Designing a helical minibinder for a DksA/TraR zinc finger

This site asks a binder to do two kinds of chemistry at once. Exposed leucines and isoleucine offer greasy surface to cover, but they lie among arginines, lysines and glutamates that are costly to take out of water without a polar partner. The target is a DksA/TraR C4-type zinc finger from Syntrophomonas zehnderi, and the binder has three helices and 71 residues. All structures and binding effects here are model predictions, so experiments could show something different.

Target sequence: MDERQQILARKMQLEQLIQNKQEIIMIPLSEWTDELSSYDQHSADNATDLYEREKNIGILELLELELEKVNDALNRYDLGQRAICSICGQPIEPQRLKRLVSTTVCSQCAHYYD

Starting binder: MSEELLSILLQIIKKMMEDGADPDDISKAIDILFVILYYMRRRAKRNGEKTEEVDDSASELIDLDIEVDNN

Computed backbone of the complex, before any changes:
Amino acid sequence: MDERQQILARKMQLEQLIQNKQEIIMIPLSEWTDELSSYDQHSADNATDLYEREKNIGILELLELELEKVNDALNRYDLGQRAICSICGQPIEPQRLKRLVSTTVCSQCAHYYD
Amino acid sequence: MSEELLSILLQIIKKMMEDGADPDDISKAIDILFVILYYMRRRAKRNGEKTEEVDDSASELIDLDIEVDNN
């Protein structure tokens, strides 16, 4: 599989994963709202629903950030800049490109600057 | 420090997958690490710190999550 196809495949898989997580979030929110509308409410059930919703929102935020990185990597590939660090301009290590399909920065720039 | 912790946690998940652990246990471990990464990222942003190490770990964890879902 060529590198462009590899990046695109990750984008598609990630979009599917995001869609699945969005469906899960919608289900607990709907159930939570219905329980508040009925007189069959339980504070423990409400706390569990809030925890699951907060967890899934956090996970979804991380997935959406990864999608942004994948789109950036794809754009840089099309510009002939896939293997060039976006911060320092040095080559990105080949093993890093293999491990992190979405990366646009080399290992030095990815570590703390301090 | 936190980079070493993230590496250890990722290796634990990878070892669970290599050892053929119950997929439900692997999924729970992945979710726990996602939550850890989410809060670490929020703290880094709040403190004006770089998030790239957290983002790298999230990218690796997402690869593992995709692999579990495909099986």
């Amino acid at each position: 599989m060529d590198e462009r196809q590899q990046i695109l495949a990750r984008k598609m898989q990630l979009e599917q994963l995001i869609q699945n997580k969005q469906e899960i979030i919608m289900i607990p929110l709907s159930e939570w709202t219905d329980e508040l509308s009925s007189y069959d409410q339980h504070s423990a059930d409400n706390a569990t629903d809030l925890y699951e919703r907060e967890k899934n929102i956090g996970i979804l935020e991380l997935l959406e950030l990864e999608l942004e990185k994948v789109n950036d990597a794809l754009n840089r590939y099309d510009l002939g800049q896939r293997a060039i660090c976006s911060i320092c301009g040095q080559p990105i290590e080949p093993q890093r490109l293999k491990r992190l399909v979405s990366t646009t920065v080399c290992s030095q720039c990815a570590h703390y600057y301090d | 420090m936190s980079e070493e912790l993230l590496s250890i946690l990722l290796q634990i998940i990878k070892k669970m997958m290599e050892d053929g652990a119950d997929p439900d246990d692997i999924s729970k471990a992945i979710d726990i690490l996602f939550v850890i990464l989410y809060y670490m990222r929020r703290r880094a942003k709040r403190n004006g710190e770089k998030t790239e190490e957290v983002d790298d770990s999230a990218s690796e964890l997402i690869d593992l999550d995709i692999e579990v879902d495909n099986n």

Mutations are always in the binder, and each trial is compared with the baseline, the best design up to that point.

Trial 1 combines p.Tyr38Phe, p.Arg41Met and p.Ile66Asp. In helix 2, Tyr38 lies against target Gly58, Glu61 and Leu62, and Arg41 against target Leu65. Ile66 in helix 3 touches target Gln13. The predicted effect on binding is strongly negative. The variant has no reliable docked position, so its contacts cannot be read. A lost hydroxyl, a lost positive charge or an acid replacing a hydrocarbon could each be responsible.

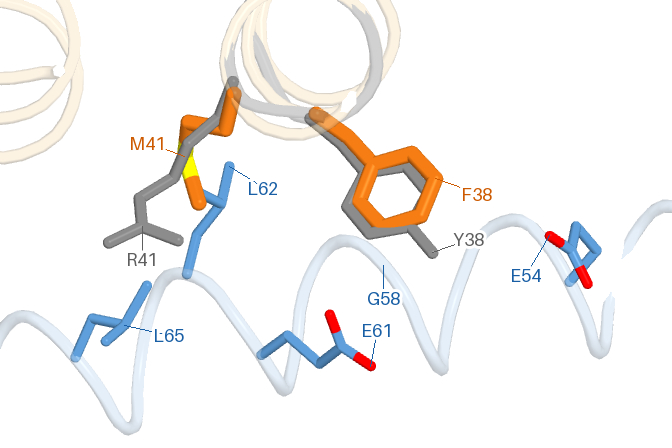
p.Tyr38Phe and p.Arg41Met, overlaid on the earlier pose near target Gly58, Glu61, Leu62 and Leu65, with old side chains gray, new ones orange and target residues blue. The close-ups each come from a single predicted structure, whose polar contacts are dashed; a bond that most other predictions lack is treated as absent in the text.

Trial 2 makes p.Glu53Leu and p.Leu61Phe in helix 3, where neither original residue has a steady target contact. The pair is computed to be unfavorable for binding. Leu53 reaches target His111 and Phe61 finds no partner, while the salt bridge from binder Asp31 to target Lys55 disappears. The bulkier ring may disturb the binder's own packing.

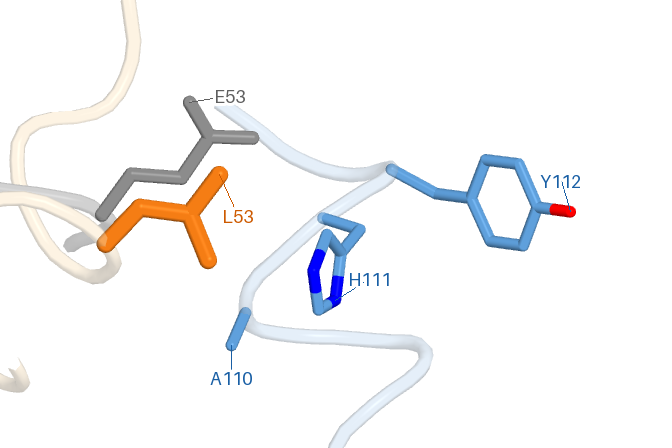
p.Glu53Leu beside target Ala110, His111 and Tyr112.

Trial 3 pairs p.Glu60Tyr with p.Asp69Leu, both in helix 3. Glu60 forms a salt bridge with target Arg99, and Asp69 grazes target Leu17. Predicted affinity is lower than the baseline's. Leu69 does settle against Leu17, but Tyr60 only brushes target Leu100, and the Asp31 bridge and the hydrogen bond from binder Ser59 to target Arg10 are lost. The new hydrophobic contact probably cannot repay the missing polar ones.

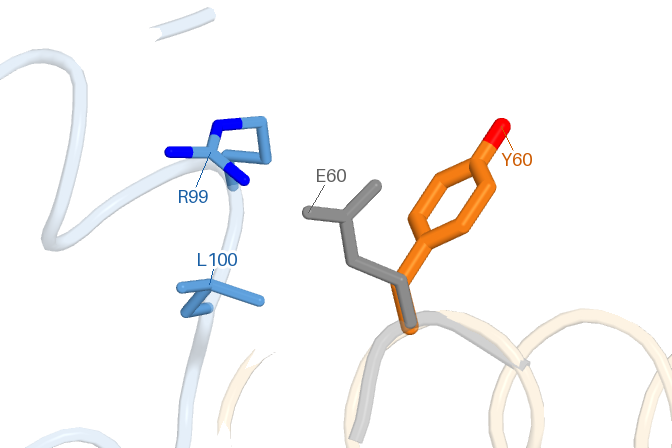
p.Glu60Tyr beside target Arg99 and Leu100.

Trial 4 introduces p.Glu3Asp and p.Arg41Glu. Glu3 in helix 1 has no lasting target contact, while Arg41 rests on target Leu65. The modelled effect on binding is strongly negative, and no dependable pose emerges. I suspect the charge reversal more than the conservative swap, since it puts an acid near target Glu61.

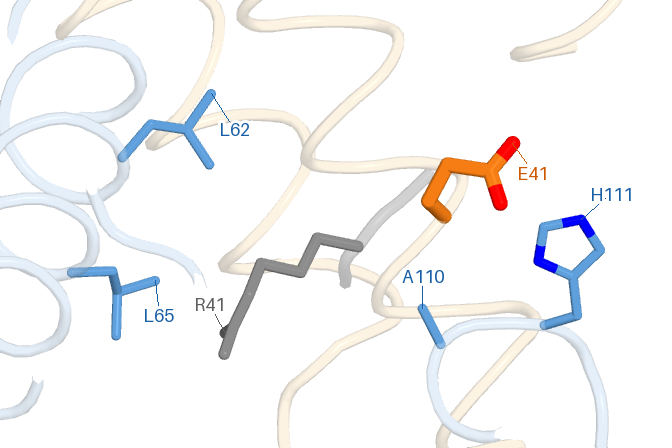
p.Arg41Glu, overlaid on the earlier pose, with target Leu62 and Leu65.

Trial 5 takes p.Glu53Leu with p.Asp63Thr. Glu53 has no steady partner, and Asp63 in helix 3 forms a salt bridge with target Arg10. This combination is predicted to be favorable for binding, and it becomes the baseline. Leu53 packs against target Ala110 and Tyr113, and Thr63 keeps hold of Arg10 through a hydrogen bond, so a full charge seems unnecessary there. Since Leu53 also appears in trial 2, its companion mutation evidently matters.

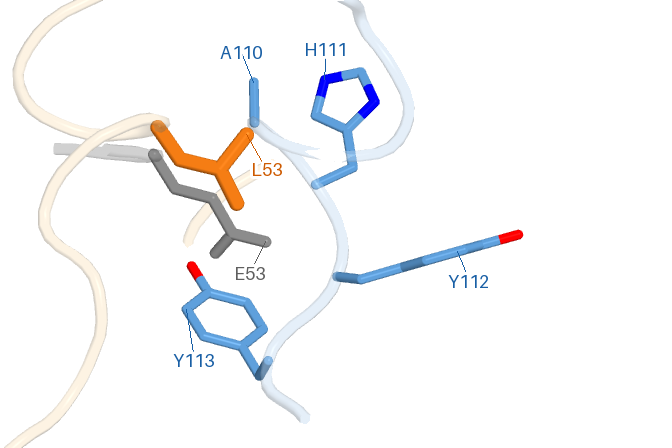
p.Glu53Leu with target Ala110, His111, Tyr112 and Tyr113.

Trial 6 tests p.Glu3Thr and p.Asp56Glu. Glu3 now skims target His111, and Asp56 in helix 3 pairs with target Arg96 and touches Leu100. Computed affinity is higher than the baseline's, and both mutations carry forward.

Thr3 still only skims His111. Glu56, however, bridges target Lys69 as well as Arg96, hydrogen bonds to Thr103 and to the side chain and backbone of Thr104, and packs against Thr103 and Val105. The extra methylene plausibly lets the carboxylate reach a cluster of donors that aspartate falls short of. Elsewhere, binder Ser7 gains a hydrogen bond to the target's His111 backbone, binder Leu10 meets target Tyr112, and binder Glu52 bonds to target Thr104.

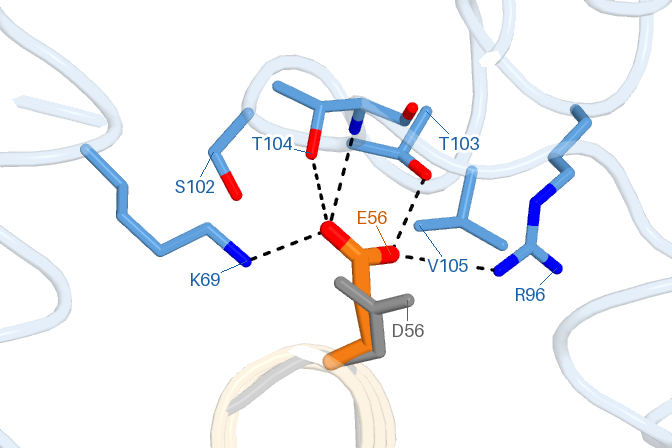
p.Asp56Glu among target Lys69, Arg96, Thr103, Thr104 and Val105, with the old binder overlaid on the new pose.

Trial 7 brings together p.Leu37Ala, p.Glu56Lys and p.Glu60Ile. Leu37 in helix 2 lightly touches target Leu62, Glu56 holds the network just described, and Glu60 pairs with target Arg96 and Arg99. The predicted effect on binding is strongly negative, with no trustworthy placement on the target. Removing both acids and aiming a lysine at a basic patch is the likely cause.

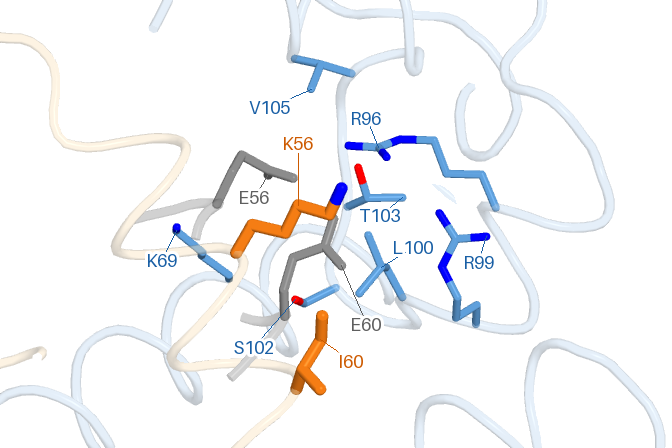
p.Glu56Lys and p.Glu60Ile with target Lys69, Arg96, Arg99 and Leu100.

Trial 8 makes p.Met40Ala in helix 2 and p.Glu49Arg in the following loop, neither position having a stable target contact. The model rates the pair unfavorable for binding. The new residues also stay off the target, yet the binder shifts. Its Asp31 gains a bridge to target Lys21, while its Ser7 and Leu10 lose their contacts. Any effect is presumably indirect.

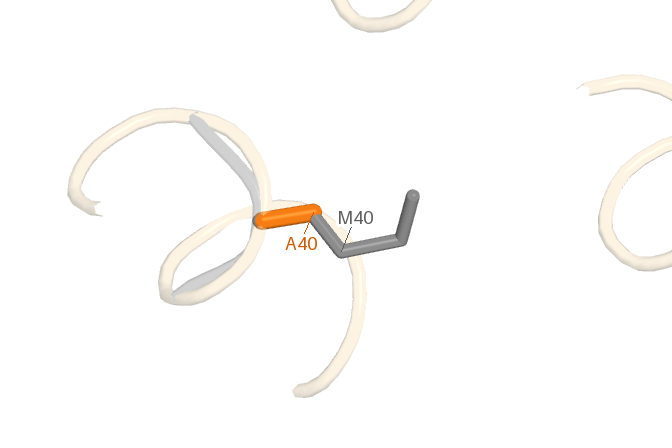
p.Met40Ala, with the old binder overlaid on the new pose and no target residue close enough to draw.

Trial 9 changes helix 3 with p.Leu53Met, p.Glu56Ala and p.Asp69Glu. In this baseline Leu53 touches target Ile87, Glu56 bridges target Lys69 and Arg96, and Asp69 grazes target Leu17. Expected affinity is far below the baseline's. Met53 moves to target Cys109 and Ala110, Glu69 brushes Leu17 and Asn20, and Ala56 keeps only Val105. The binder's Ser7, Leu10 and Glu52 contacts gained in trial 6 go too, suggesting that Glu56 helps seat its surroundings.

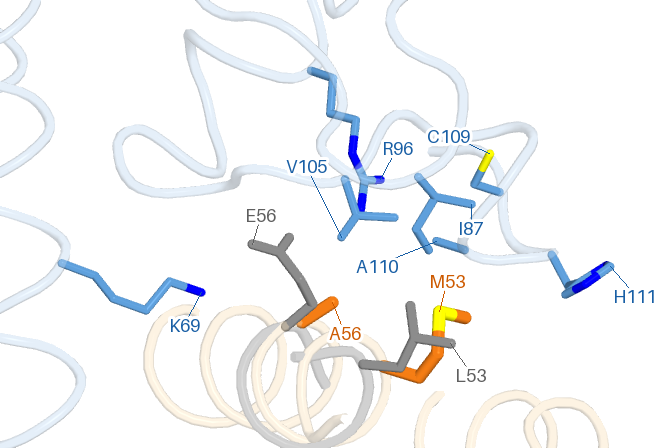
p.Glu56Ala and p.Leu53Met with target Lys69, Ile87, Arg96, Val105, Cys109 and Ala110.

Trial 10 combines p.Ala21Glu, in a loop, with p.Met40Ala. Neither original side chain engages the target steadily. The computed effect on binding is negative. Neither replacement makes contact, and binder Asp31 even gains packing on target Ile59, so the interface does not explain the result. Sharing p.Met40Ala with trial 8 hints that the methionine supports the binder's fold.

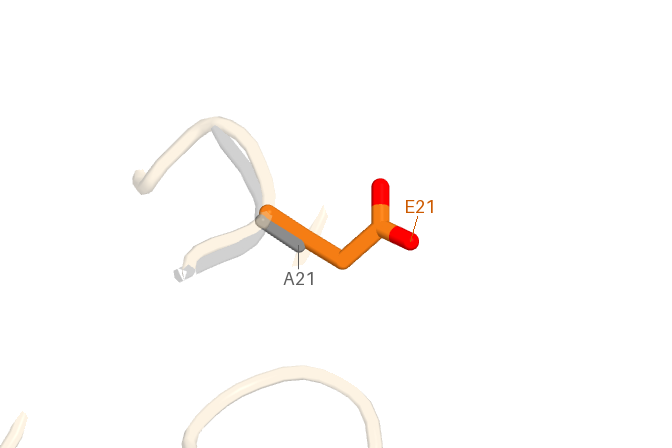
p.Ala21Glu, with the old binder overlaid on the new pose and no target residue within drawing range.

Trial 11 uses p.Tyr38Ser and p.Glu56Ser. Tyr38 covers target Gly58 and Glu61, and Glu56 reaches target Lys69, Arg96, Thr103 and Thr104. The pair is predicted to be highly unfavorable for binding. Ser38 retains only Gly58 and Ser56 only Val105, and the same neighboring contacts vanish as in trial 9. A short hydroxyl seems to offer neither the ring's surface nor the glutamate's reach and charge.

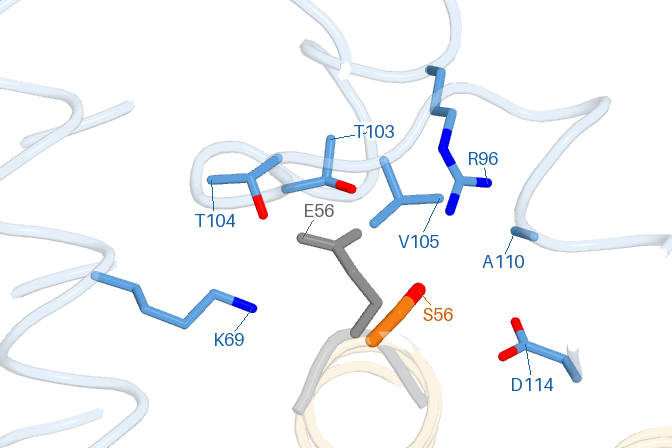
p.Glu56Ser with target Lys69, Arg96, Thr103, Thr104 and Val105.

Trial 12 tries p.Arg41Trp and p.Glu52Thr. Arg41 lies on target Leu65, while Glu52 in helix 3 hydrogen bonds to target Ser86 and Thr104 and touches Val105. Modelled affinity is much lower than the baseline's. Trp41 spreads across target Glu61, Leu62 and Leu65, but Thr52 merely touches Ala110, and the binder shifts, losing its Ser7 and Leu10 contacts. The lost hydrogen bonds may be the cost, or the lost charge, since every replacement for Arg41 removes a cation near target Glu61.

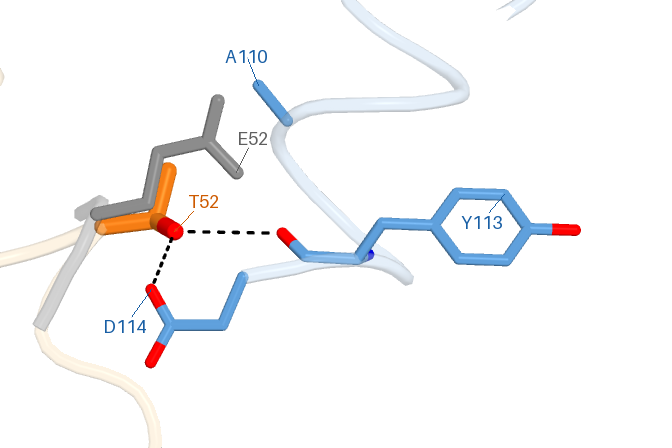
p.Glu52Thr near target Ala110, Tyr113 and Asp114, with the old binder overlaid on the new pose.

Trial 13 couples p.Leu10Met with p.Glu56Ala. Leu10 in helix 1 rests against target Tyr112, and Glu56 links target Lys69 and Arg96 with the threonine loop. The expected effect on binding is strongly negative. Met10 has no steady contact, Ala56 again keeps just Val105, and binder Glu52 lets go of target Thr104 and Val105. The resemblance to trials 9 and 11 points to the missing carboxylate.

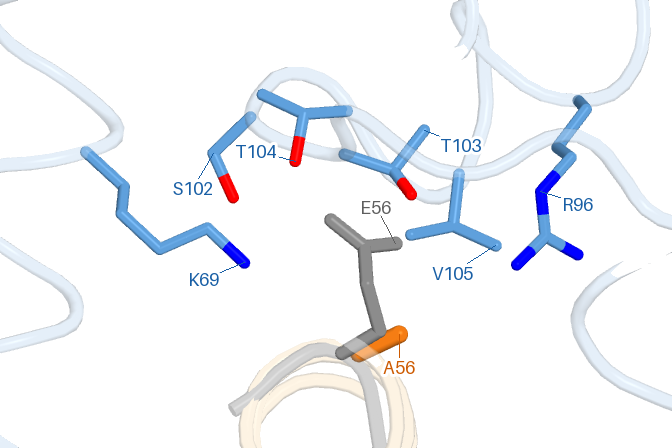
p.Glu56Ala with target Lys69, Arg96, Thr103, Thr104 and Val105.

Trial 14 makes p.Leu10Gln, p.Leu53Glu and p.Ile62Leu. Leu10 touches target Tyr112, Leu53 target Ile87, and Ile62 in helix 3 target Leu63 and Glu66. The set is computed to be very unfavorable for binding, and its docking is too uncertain to interpret. Making two hydrophobic contacts polar could account for that, as could the altered branching at position 62.

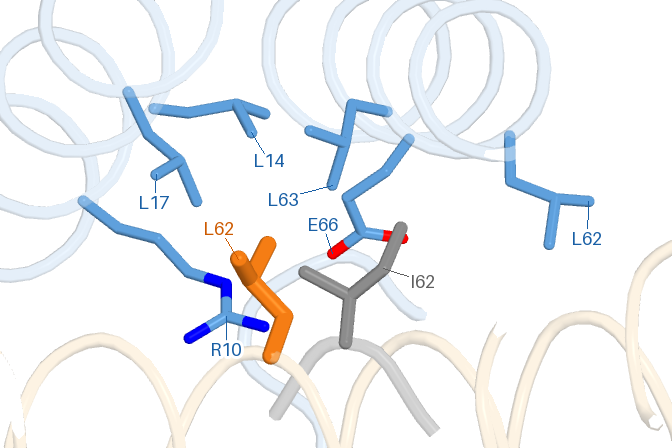
p.Ile62Leu with target Leu62, Leu63 and Glu66.

Trial 15 introduces p.Lys14Arg and p.Asn70Thr. Lys14 in helix 1 sits near the like charge of target Arg99, and Asn70 in helix 3 grazes target Gln13. Predicted affinity is similar to that of the baseline, which stays in place. Arg14 keeps the same potential repulsion and Thr70 gives up a marginal contact, so the chemistry hardly changes.

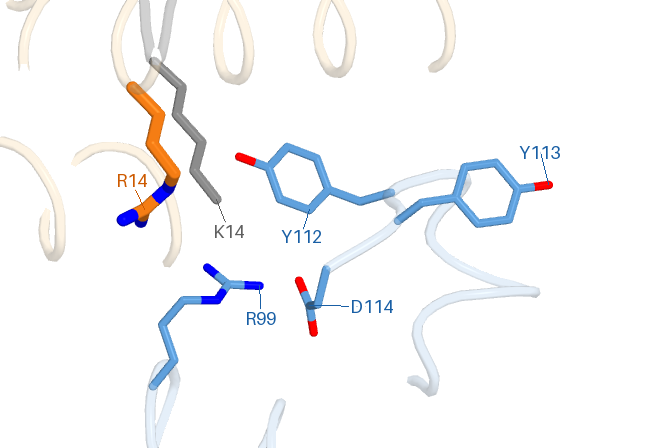
p.Lys14Arg near target Arg99, Tyr112, Tyr113 and Asp114.

Trial 16 combines p.Met1Ser, p.Thr3Met and p.Phe34Tyr. Met1 has no steady contact, Thr3 skims target His111, and Phe34 in helix 2 lies on target Ile59. The modelled effect on binding is positive, and all three are kept. Ser1 and Met3 stay off the target, while Tyr34 covers both Ile59 and Leu63. Binder Asp65 and Asp69 now pack against target Leu17, and Asp65 bridges to target Lys21. Binder Ser7 loses its hydrogen bond, Leu53 its packing and Glu56 its bond to the target's Thr104 side chain. Tyr34 may seat the binder better along the target helices, though its contribution is not isolated.

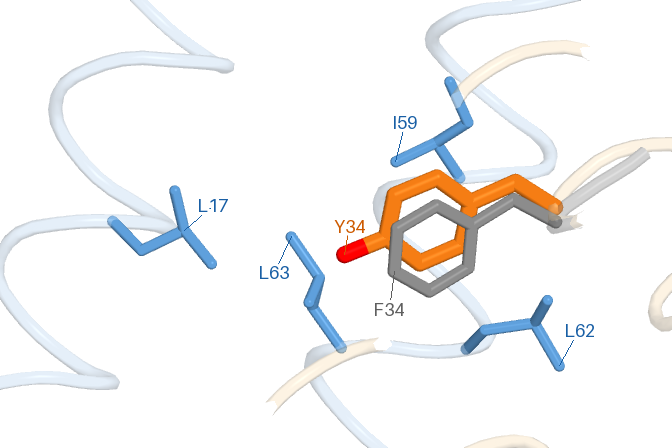
p.Phe34Tyr with target Leu17, Ile59, Leu62 and Leu63.

That variant is the best overall, with a confidently modelled interface and far better predicted binding than the start. It carries p.Met1Ser, p.Glu3Met, p.Phe34Tyr, p.Glu53Leu, p.Asp56Glu and p.Asp63Thr.

Final binder: SSMELLSILLQIIKKMMEDGADPDDISKAIDILYVILYYMRRRAKRNGEKTELVDESASELITLDIEVDNN

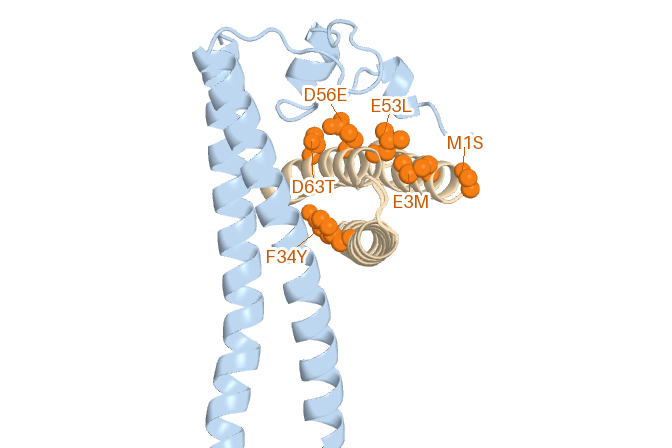
The final complex, with the target pale blue, the binder pale orange and side chains that differ from the start as orange spheres.

For this target, the predictions favor long acids on helix 3, though every trial changes several residues and individual roles remain inferences. The best supported is binder Glu56, reaching target Lys69, Arg96 and the Thr103 to Val105 loop. Beside it, binder Glu60 pairs with target Arg96 and Arg99, and binder Glu52 bonds to target Ser86 and Thr104. Small hydroxyls serve farther along, with binder Ser59 meeting target Glu66, Lys69 and Ser102, and binder Thr63 meeting target Arg10.

Against the target helices, the predictions favor aromatic and aliphatic cover: binder Tyr34 on target Ile59 and Leu63, Tyr38 on Gly58 and Glu61, Ile62 on Leu63 and Glu66, and Ile66 on Leu14 and Leu17. Binder Arg41 is worth keeping over target Leu65, as are binder Asp31 and Asp65 opposite target Lys55 and Lys21. The modelled results argue against shortening or reversing the charge of binder Glu56, trading the acids facing the basic patch for greasy residues, making hydrophobic contacts polar, and assuming that a residue off the interface, such as Met40, is free to trim.